# Recognizing an Acidic Patch on a DUF952 Protein

A surface rich in carboxylates and exposed backbone is comfortable in water, and a binder must repay the cost of displacing that water. This is the problem posed by a site on a DUF952 domain-containing protein from Bacillota, approached here with a 93-residue minibinder.

Target sequence: MILHCIKKIDWEDRKNKTSWGEEELAKDGFIHCSTIELFWRVTKFFEEVEDELVILCIDEDQLDSEVVYEDTENTGKLFPHVYGLINNDAVVDVLPYLRDEEGQYIKNKEFIEFEDE

Starting binder: QNLTDDEIETTYEVMRLILRAYREQRPRFNAAAMRRQLLEAGVGPGALIDQHLYFIQRDPRRVFAQFRQMRDRFRAVEARRSARNGGGRRRRQ

Modelled complex:
Amino acid sequence: MILHCIKKIDWEDRKNKTSWGEEELAKDGFIHCSTIELFWRVTKFFEEVEDELVILCIDEDQLDSEVVYEDTENTGKLFPHVYGLINNDAVVDVLPYLRDEEGQYIKNKEFIEFEDE
Amino acid sequence: QNLTDDEIETTYEVMRLILRAYREQRPRFNAAAMRRQLLEAGVGPGALIDQHLYFIQRDPRRVFAQFRQMRDRFRAVEARRSARNGGGRRRRQ
């Protein structure tokens, strides 16, 4: 299971497509994903996003594109990067990105059994 | 490809487990440990396991390409099995 977080409005535009990620590929050369255990590390990038966000739960085995676990940002952790489009039949769940009153990330109950790394 | 539906399923499962472990454990992927784990779990024949362990270490992109083909064949197996199990009347909508 790998995770990808985007604005809810962007997901509404993509959810009925066969695949997506052209903009992410043009910008970065791959699509940034996380494991459940590493996701807390990337929540800092969403702190100033006022828009409603969703977490896409992706089954790697159903992806048509190669997944490479690598440390391109010198974090000491290997993050899954998708080298190509994400096919929507690999998206197995869509969860809300939860925040408290101060905008701080709240871990989804579906993820509680996975320890943060 | 003259594989039976059961052989397609077994090949898909062996490849799925090997590829997942390789992705998550590299550069520390241990083919001998994976072999023991798959044999102990009864996942597939030793020869099939050995074939894919050999190639994952030498040409992982080839293994991924073959996995996608096998996944698509297994999706077809699942669709046929679902249709036989009484889903066929609703699948025409």

Every structure and outcome here is computed, with no binding measurement behind it. Each variant is made from the running best, initially the starting binder, and compared with it. All swaps are in the binder.

## Variant 1: R to N at position 68

Binder R68 lies in helix 4, with unknown contacts because the starting binder cannot be reliably placed on the target. This variant is thought to leave the binder less able to bind. Its placement is also uncertain, though losing positive charge may weaken attraction to the acidic site.

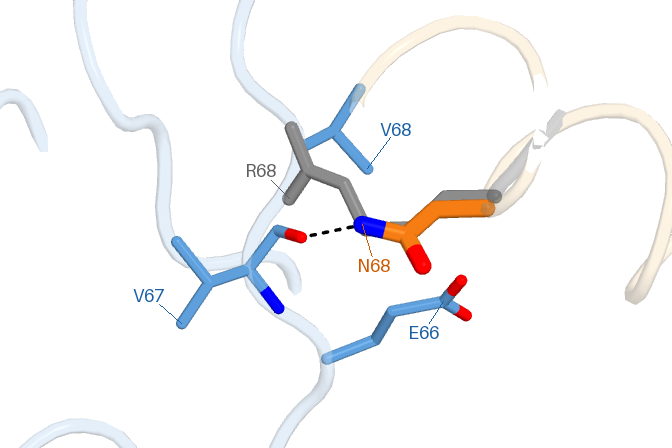
R to N at position 68, with the old binder overlaid on the new pose: old side chain gray, new one orange, and target E66, V67 and V68 blue. These views use one predicted model apiece and draw its polar contacts as dashes; the text goes by what most predictions agree on, which may be fewer bonds.

## Variant 2: R to S at position 16

Binder R16, in helix 1, likewise has no assignable partner. With serine, we would expect weaker binding than the running best's. No dependable geometry emerges, so lost charge is only a tentative explanation.

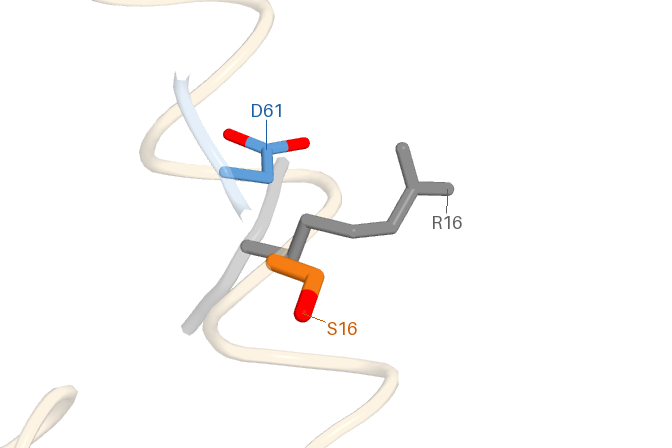
R to S at position 16, with target D61.

## Variant 3: F to N at position 64

Binder F64, in helix 4 and of uncertain contacts, trades its ring for a small amide. The swap yields a binder predicted to grip less firmly. The complex remains unresolved, so contacts cannot explain the loss.

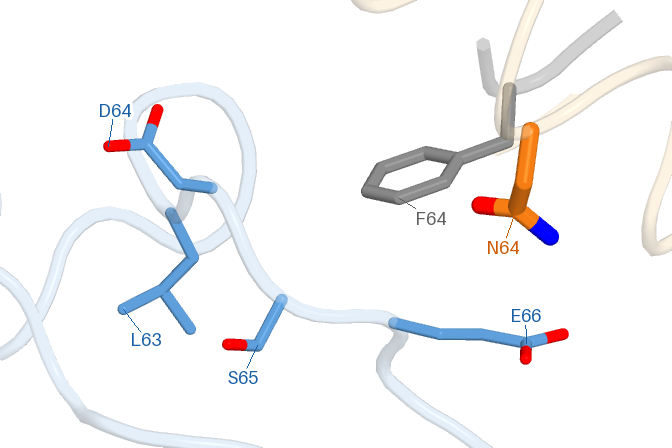
F to N at position 64, with target L63 through E66.

## Variant 4: R to A at position 16

Binder R16, still without a known partner, is trimmed to a methyl side chain. Modeling suggests that the binder loses affinity. Placement stays uncertain, but alanine and serine both remove reach and charge, a plausible common cause.

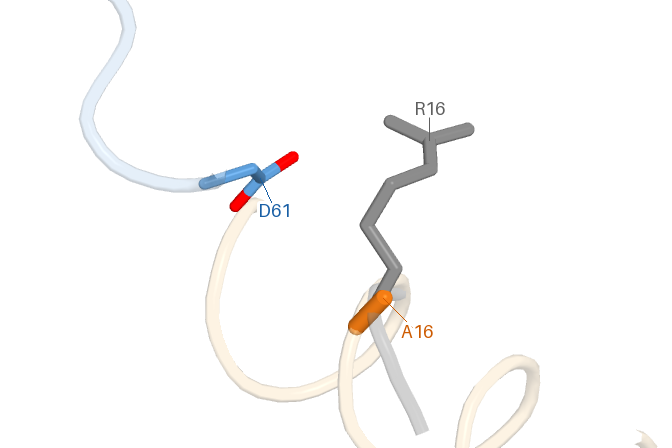
R to A at position 16, with target D61.

## Variant 5: E to R at position 24

This swap reverses the charge of binder E24, a helix 1 residue with undetermined contacts. The variant is thought to be far better able to bind, and becomes the running best.

The binder now takes a well-defined position, with its R24 forming a salt bridge to target E60 while hydrogen bonding to and lying against target Y69. Arginine's flat, charged end suits both a carboxylate and an aromatic ring, and probably turns repulsion into attraction.

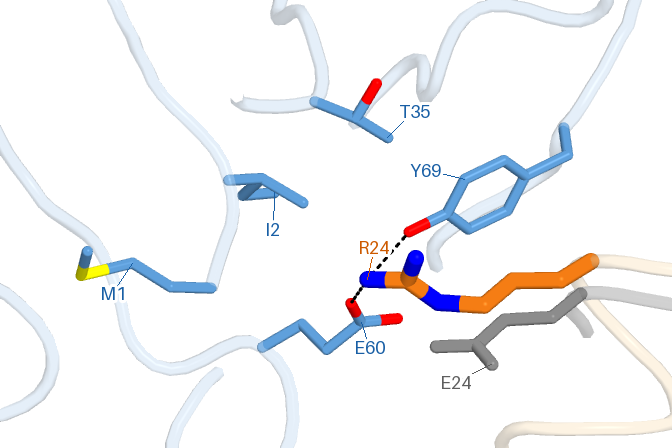
E to R at position 24, with target residues including E60 and Y69.

## Variant 6: R to K at position 68

Binder R68 rests against target D64 and hydrogen bonds to its backbone. With lysine, we would expect stronger binding, and the swap is carried forward alongside R24. Binder K68 makes the same contacts, so these leave the gain unexplained.

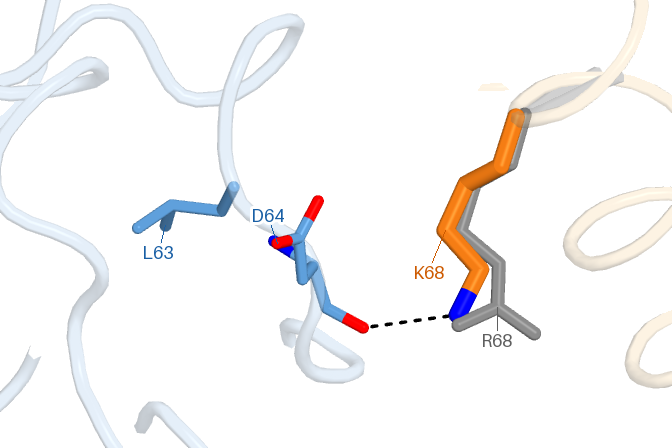
R to K at position 68, with target L63 and D64.

## Variant 7: R to W at position 71

From helix 4, binder R71 hydrogen bonds to the backbone of target D61, Q62 and L63, leans on target Q62 and pairs with the charge of target D64. Tryptophan yields a binder predicted to grip far less firmly.

The model no longer settles on a reliable arrangement. A rigid, neutral indole probably cannot reproduce arginine's fan of hydrogen bond donors, and it offers no salt bridge.

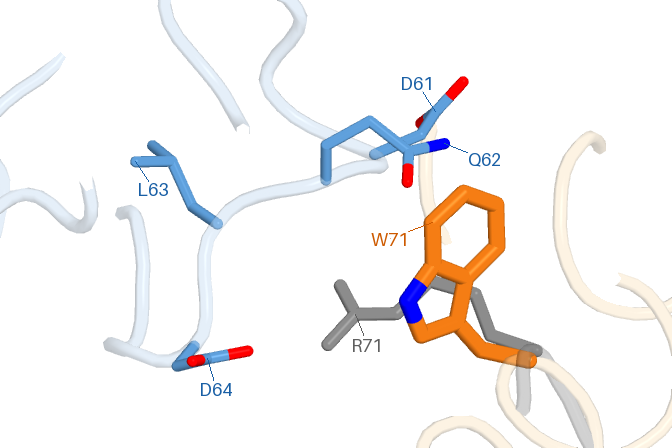
R to W at position 71, overlaid on the earlier design's pose, with target D61 through D64.

## Variant 8: R to E at position 23

Binder R23, in helix 1, lies across target V67 and Y69. Modeling suggests a large loss of affinity with glutamate. Binder E23 still touches target V67 and makes a backbone-to-backbone hydrogen bond with target Y69, but its carboxylate sits near target E60. Repulsion likely outweighs those contacts.

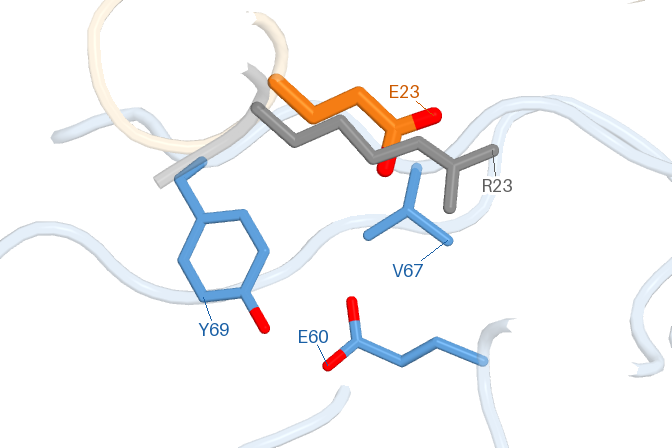
R to E at position 23, with target E60, V67 and Y69.

## Variant 9: R to K at positions 23 and 61

Binder R23 contacts target V67 and Y69, while binder R61, in helix 4, forms a salt bridge with target E66. The paired swaps are thought to leave the binder less able to bind.

Binder K61 keeps its bridge. Binder K23 retains target Y69 and pairs with target E60 but leaves target V67, and binder R20 gains a bridge to target D59. Reduced packing may outweigh the added ion pairs, though neither swap can be blamed alone.

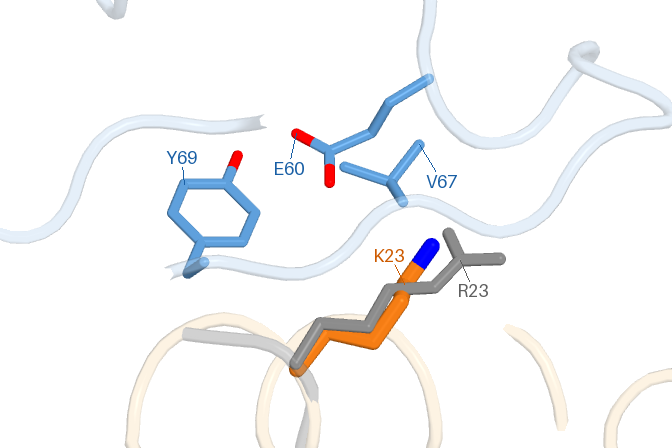
R to K at position 23, with target E60, V67 and Y69.

## Variant 10: F to V at position 64

The ring of binder F64 covers the target loop at D64, S65 and E66. With valine, we would expect much weaker binding than the running best's. Binder V64 only grazes target E66, and binder R23 loses contact with target V67. Hydrophobicity alone seems insufficient without the ring's reach and breadth.

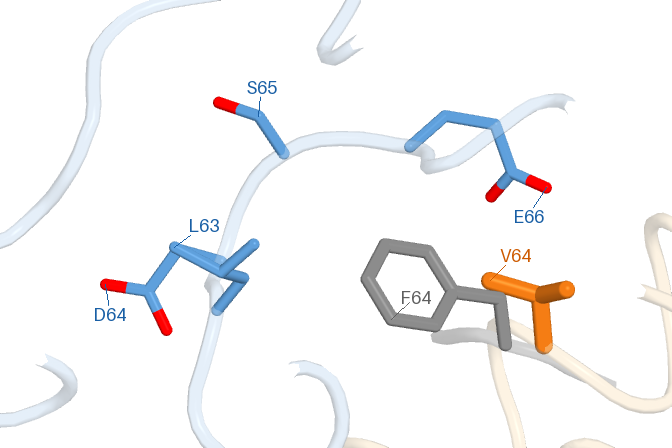
F to V at position 64, with target L63 through E66.

## Variant 11: K to N at position 68

Binder K68 lies against target D64 and bonds to its backbone. Asparagine yields a binder predicted to grip far less firmly. The hydrogen bond survives, but the packing disappears, and binder R71 loses its bond to the backbone of target Q62. Together with variant 1, this suggests that length and positive charge matter here.

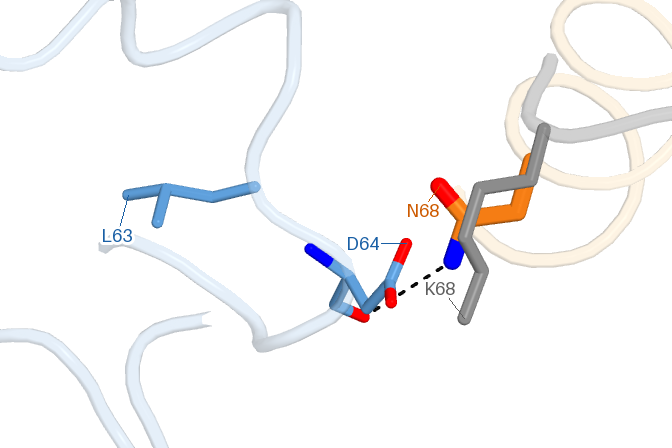
K to N at position 68, with target L63 and D64.

## Variant 12: R to F at position 16

In the running best, binder R16 presses against target D61 and forms a salt bridge with it. Modeling suggests that affinity falls sharply with phenylalanine, and the binder's placement becomes uncertain. Since serine and alanine also rank below arginine, the missing ingredient is probably charge rather than bulk.

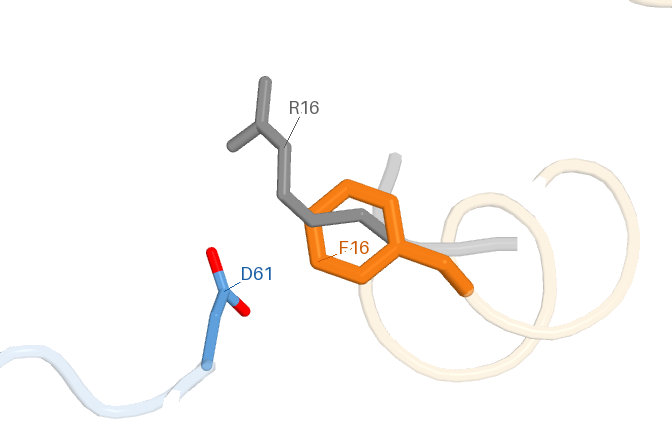
R to F at position 16, with target D61.

## Variant 13: F to S at position 64

Binder F64, spread over target D64, S65 and E66, gives way to a small polar residue. This variant is thought to be less able to bind.

Binder S64 hydrogen bonds to target E66, and binder R23 and K68 gain salt bridges to the same glutamate, while R23 leaves target V67. These polar contacts may partly offset the missing ring, which would explain a milder loss than valine's.

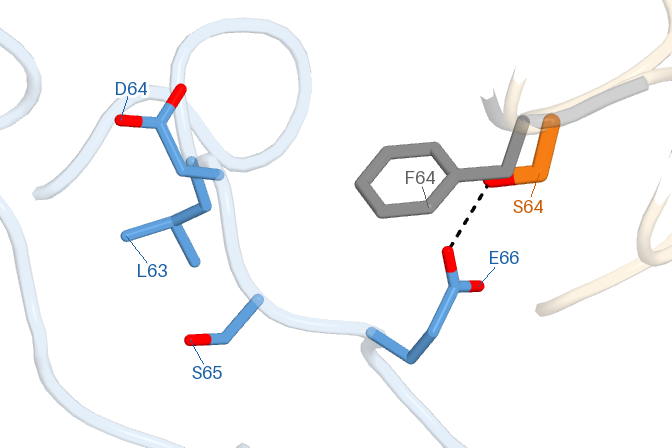
F to S at position 64, with target L63 through E66.

## Variant 14: R to H at position 16 and R to N at position 71

Binder R16 pairs with target D61, and binder R71 engages target D61 through D64. For this variant, we would expect far weaker binding. No trustworthy arrangement remains. Both replacements are shorter and largely uncharged, a likely cause, but their effects cannot be separated.

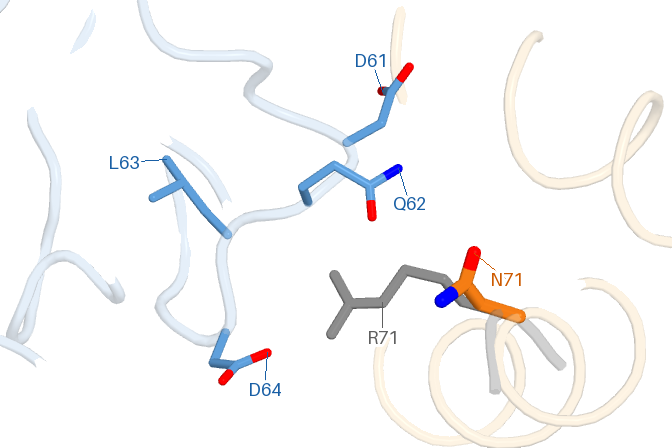
R to N at position 71, overlaid on the earlier design's pose, with target D61 through D64.

## Variant 15: F to Y at position 67 and R to K at position 75

In helix 4, binder F67 rests on target D61, and binder R75 hydrogen bonds to target Q62. The swaps yield a binder predicted to grip about as firmly, and are not carried forward.

Binder K75 keeps its hydrogen bond, while binder Y67 exchanges packing for a bond to the backbone of target D61. Each swap may be neutral, or their effects may cancel.

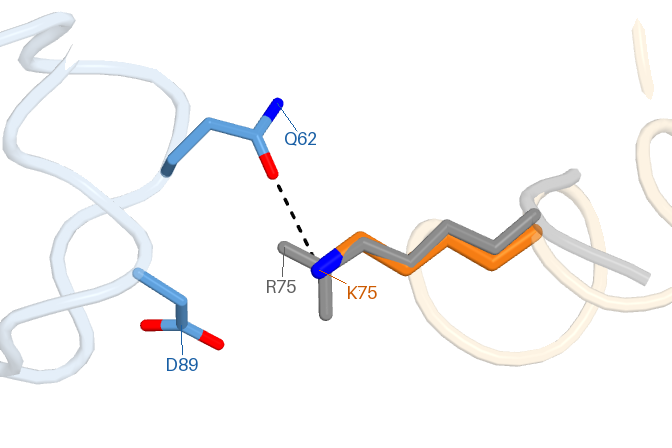
R to K at position 75, with target Q62 and D89.

## Variant 16: R to Y at position 71

Binder R71 ties the backbone of target D61 through L63 to the charge of target D64. Modeling suggests a large loss of affinity with tyrosine. As with tryptophan, the binder cannot be placed reliably, probably because a neutral aromatic group cannot sustain that polar network.

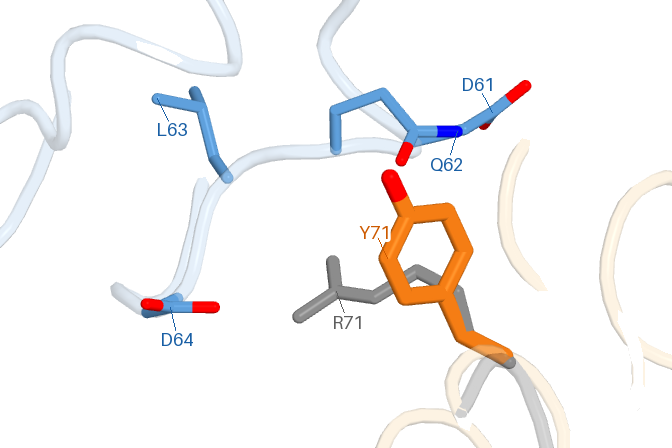
R to Y at position 71, overlaid on the earlier design's pose, with target D61 through D64.

## Variant 17: R to A at position 62 and V to F at position 63

Binder R62 and V63 sit in helix 4 without lasting target contacts. The swaps are thought to leave the binder better able to bind, and both are kept.

Neither new residue touches the target consistently, although binder R20 gains a salt bridge to target D59. An indirect effect on helix packing is possible, but the contacts establish no cause, and neither swap earns individual credit.

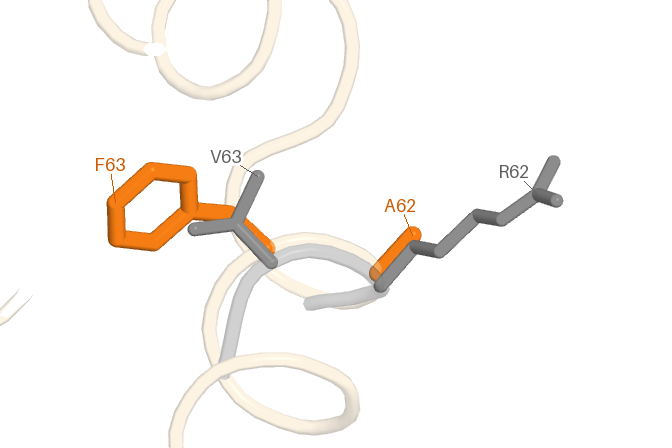
R to A at position 62 and V to F at position 63, with no target residue near enough to draw.

## What the predictions favor

Variant 17 is the overall best, predicted to bind far better than the start. It carries E to R at position 24, R to A at position 62, V to F at position 63 and R to K at position 68.

Final binder: QNLTDDEIETTYEVMRLILRAYRRQRPRFNAAAMRRQLLEAGVGPGALIDQHLYFIQRDPRAFFAQFKQMRDRFRAVEARRSARNGGGRRRRQ

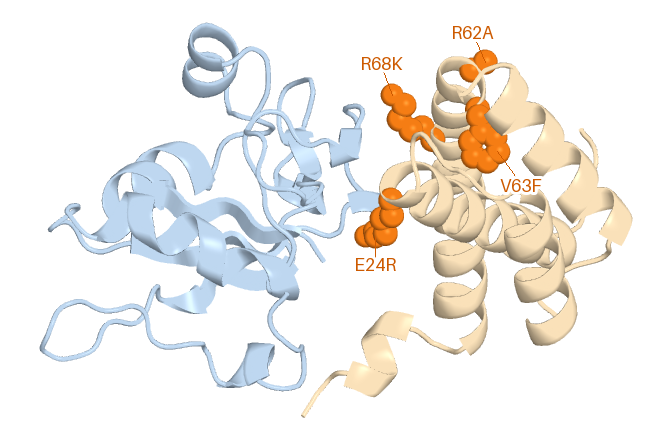
The final complex, with target pale blue, binder pale orange and side chains that differ from the start as orange spheres.

The confidently modeled interface favors long, positive side chains on binder helices 1 and 4. In helix 1, binder R16 pairs with target D61, and binder R20 with target D59 and D61. Binder R23 and R24 each combine a salt bridge to target E60 with packing against target Y69, and R23 also reaches target V67.

In helix 4, the predictions favor arginine at position 71 for the target's exposed backbone and D64, lysine over arginine or asparagine at position 68, and a broad phenylalanine ring at position 64. Binder R61, F67 and R75 complete the interface at target E66, D61 and Q62, respectively, with tyrosine at 67 and lysine at 75 tolerated together.

The predictions disfavor acids at binder positions 23 and 24, neutral replacements at 16, 68 and 71, and small side chains at 64. Extra salt bridges alone do not ensure a better design: the favored binder combines complementary charge with backbone hydrogen bonds and close packing.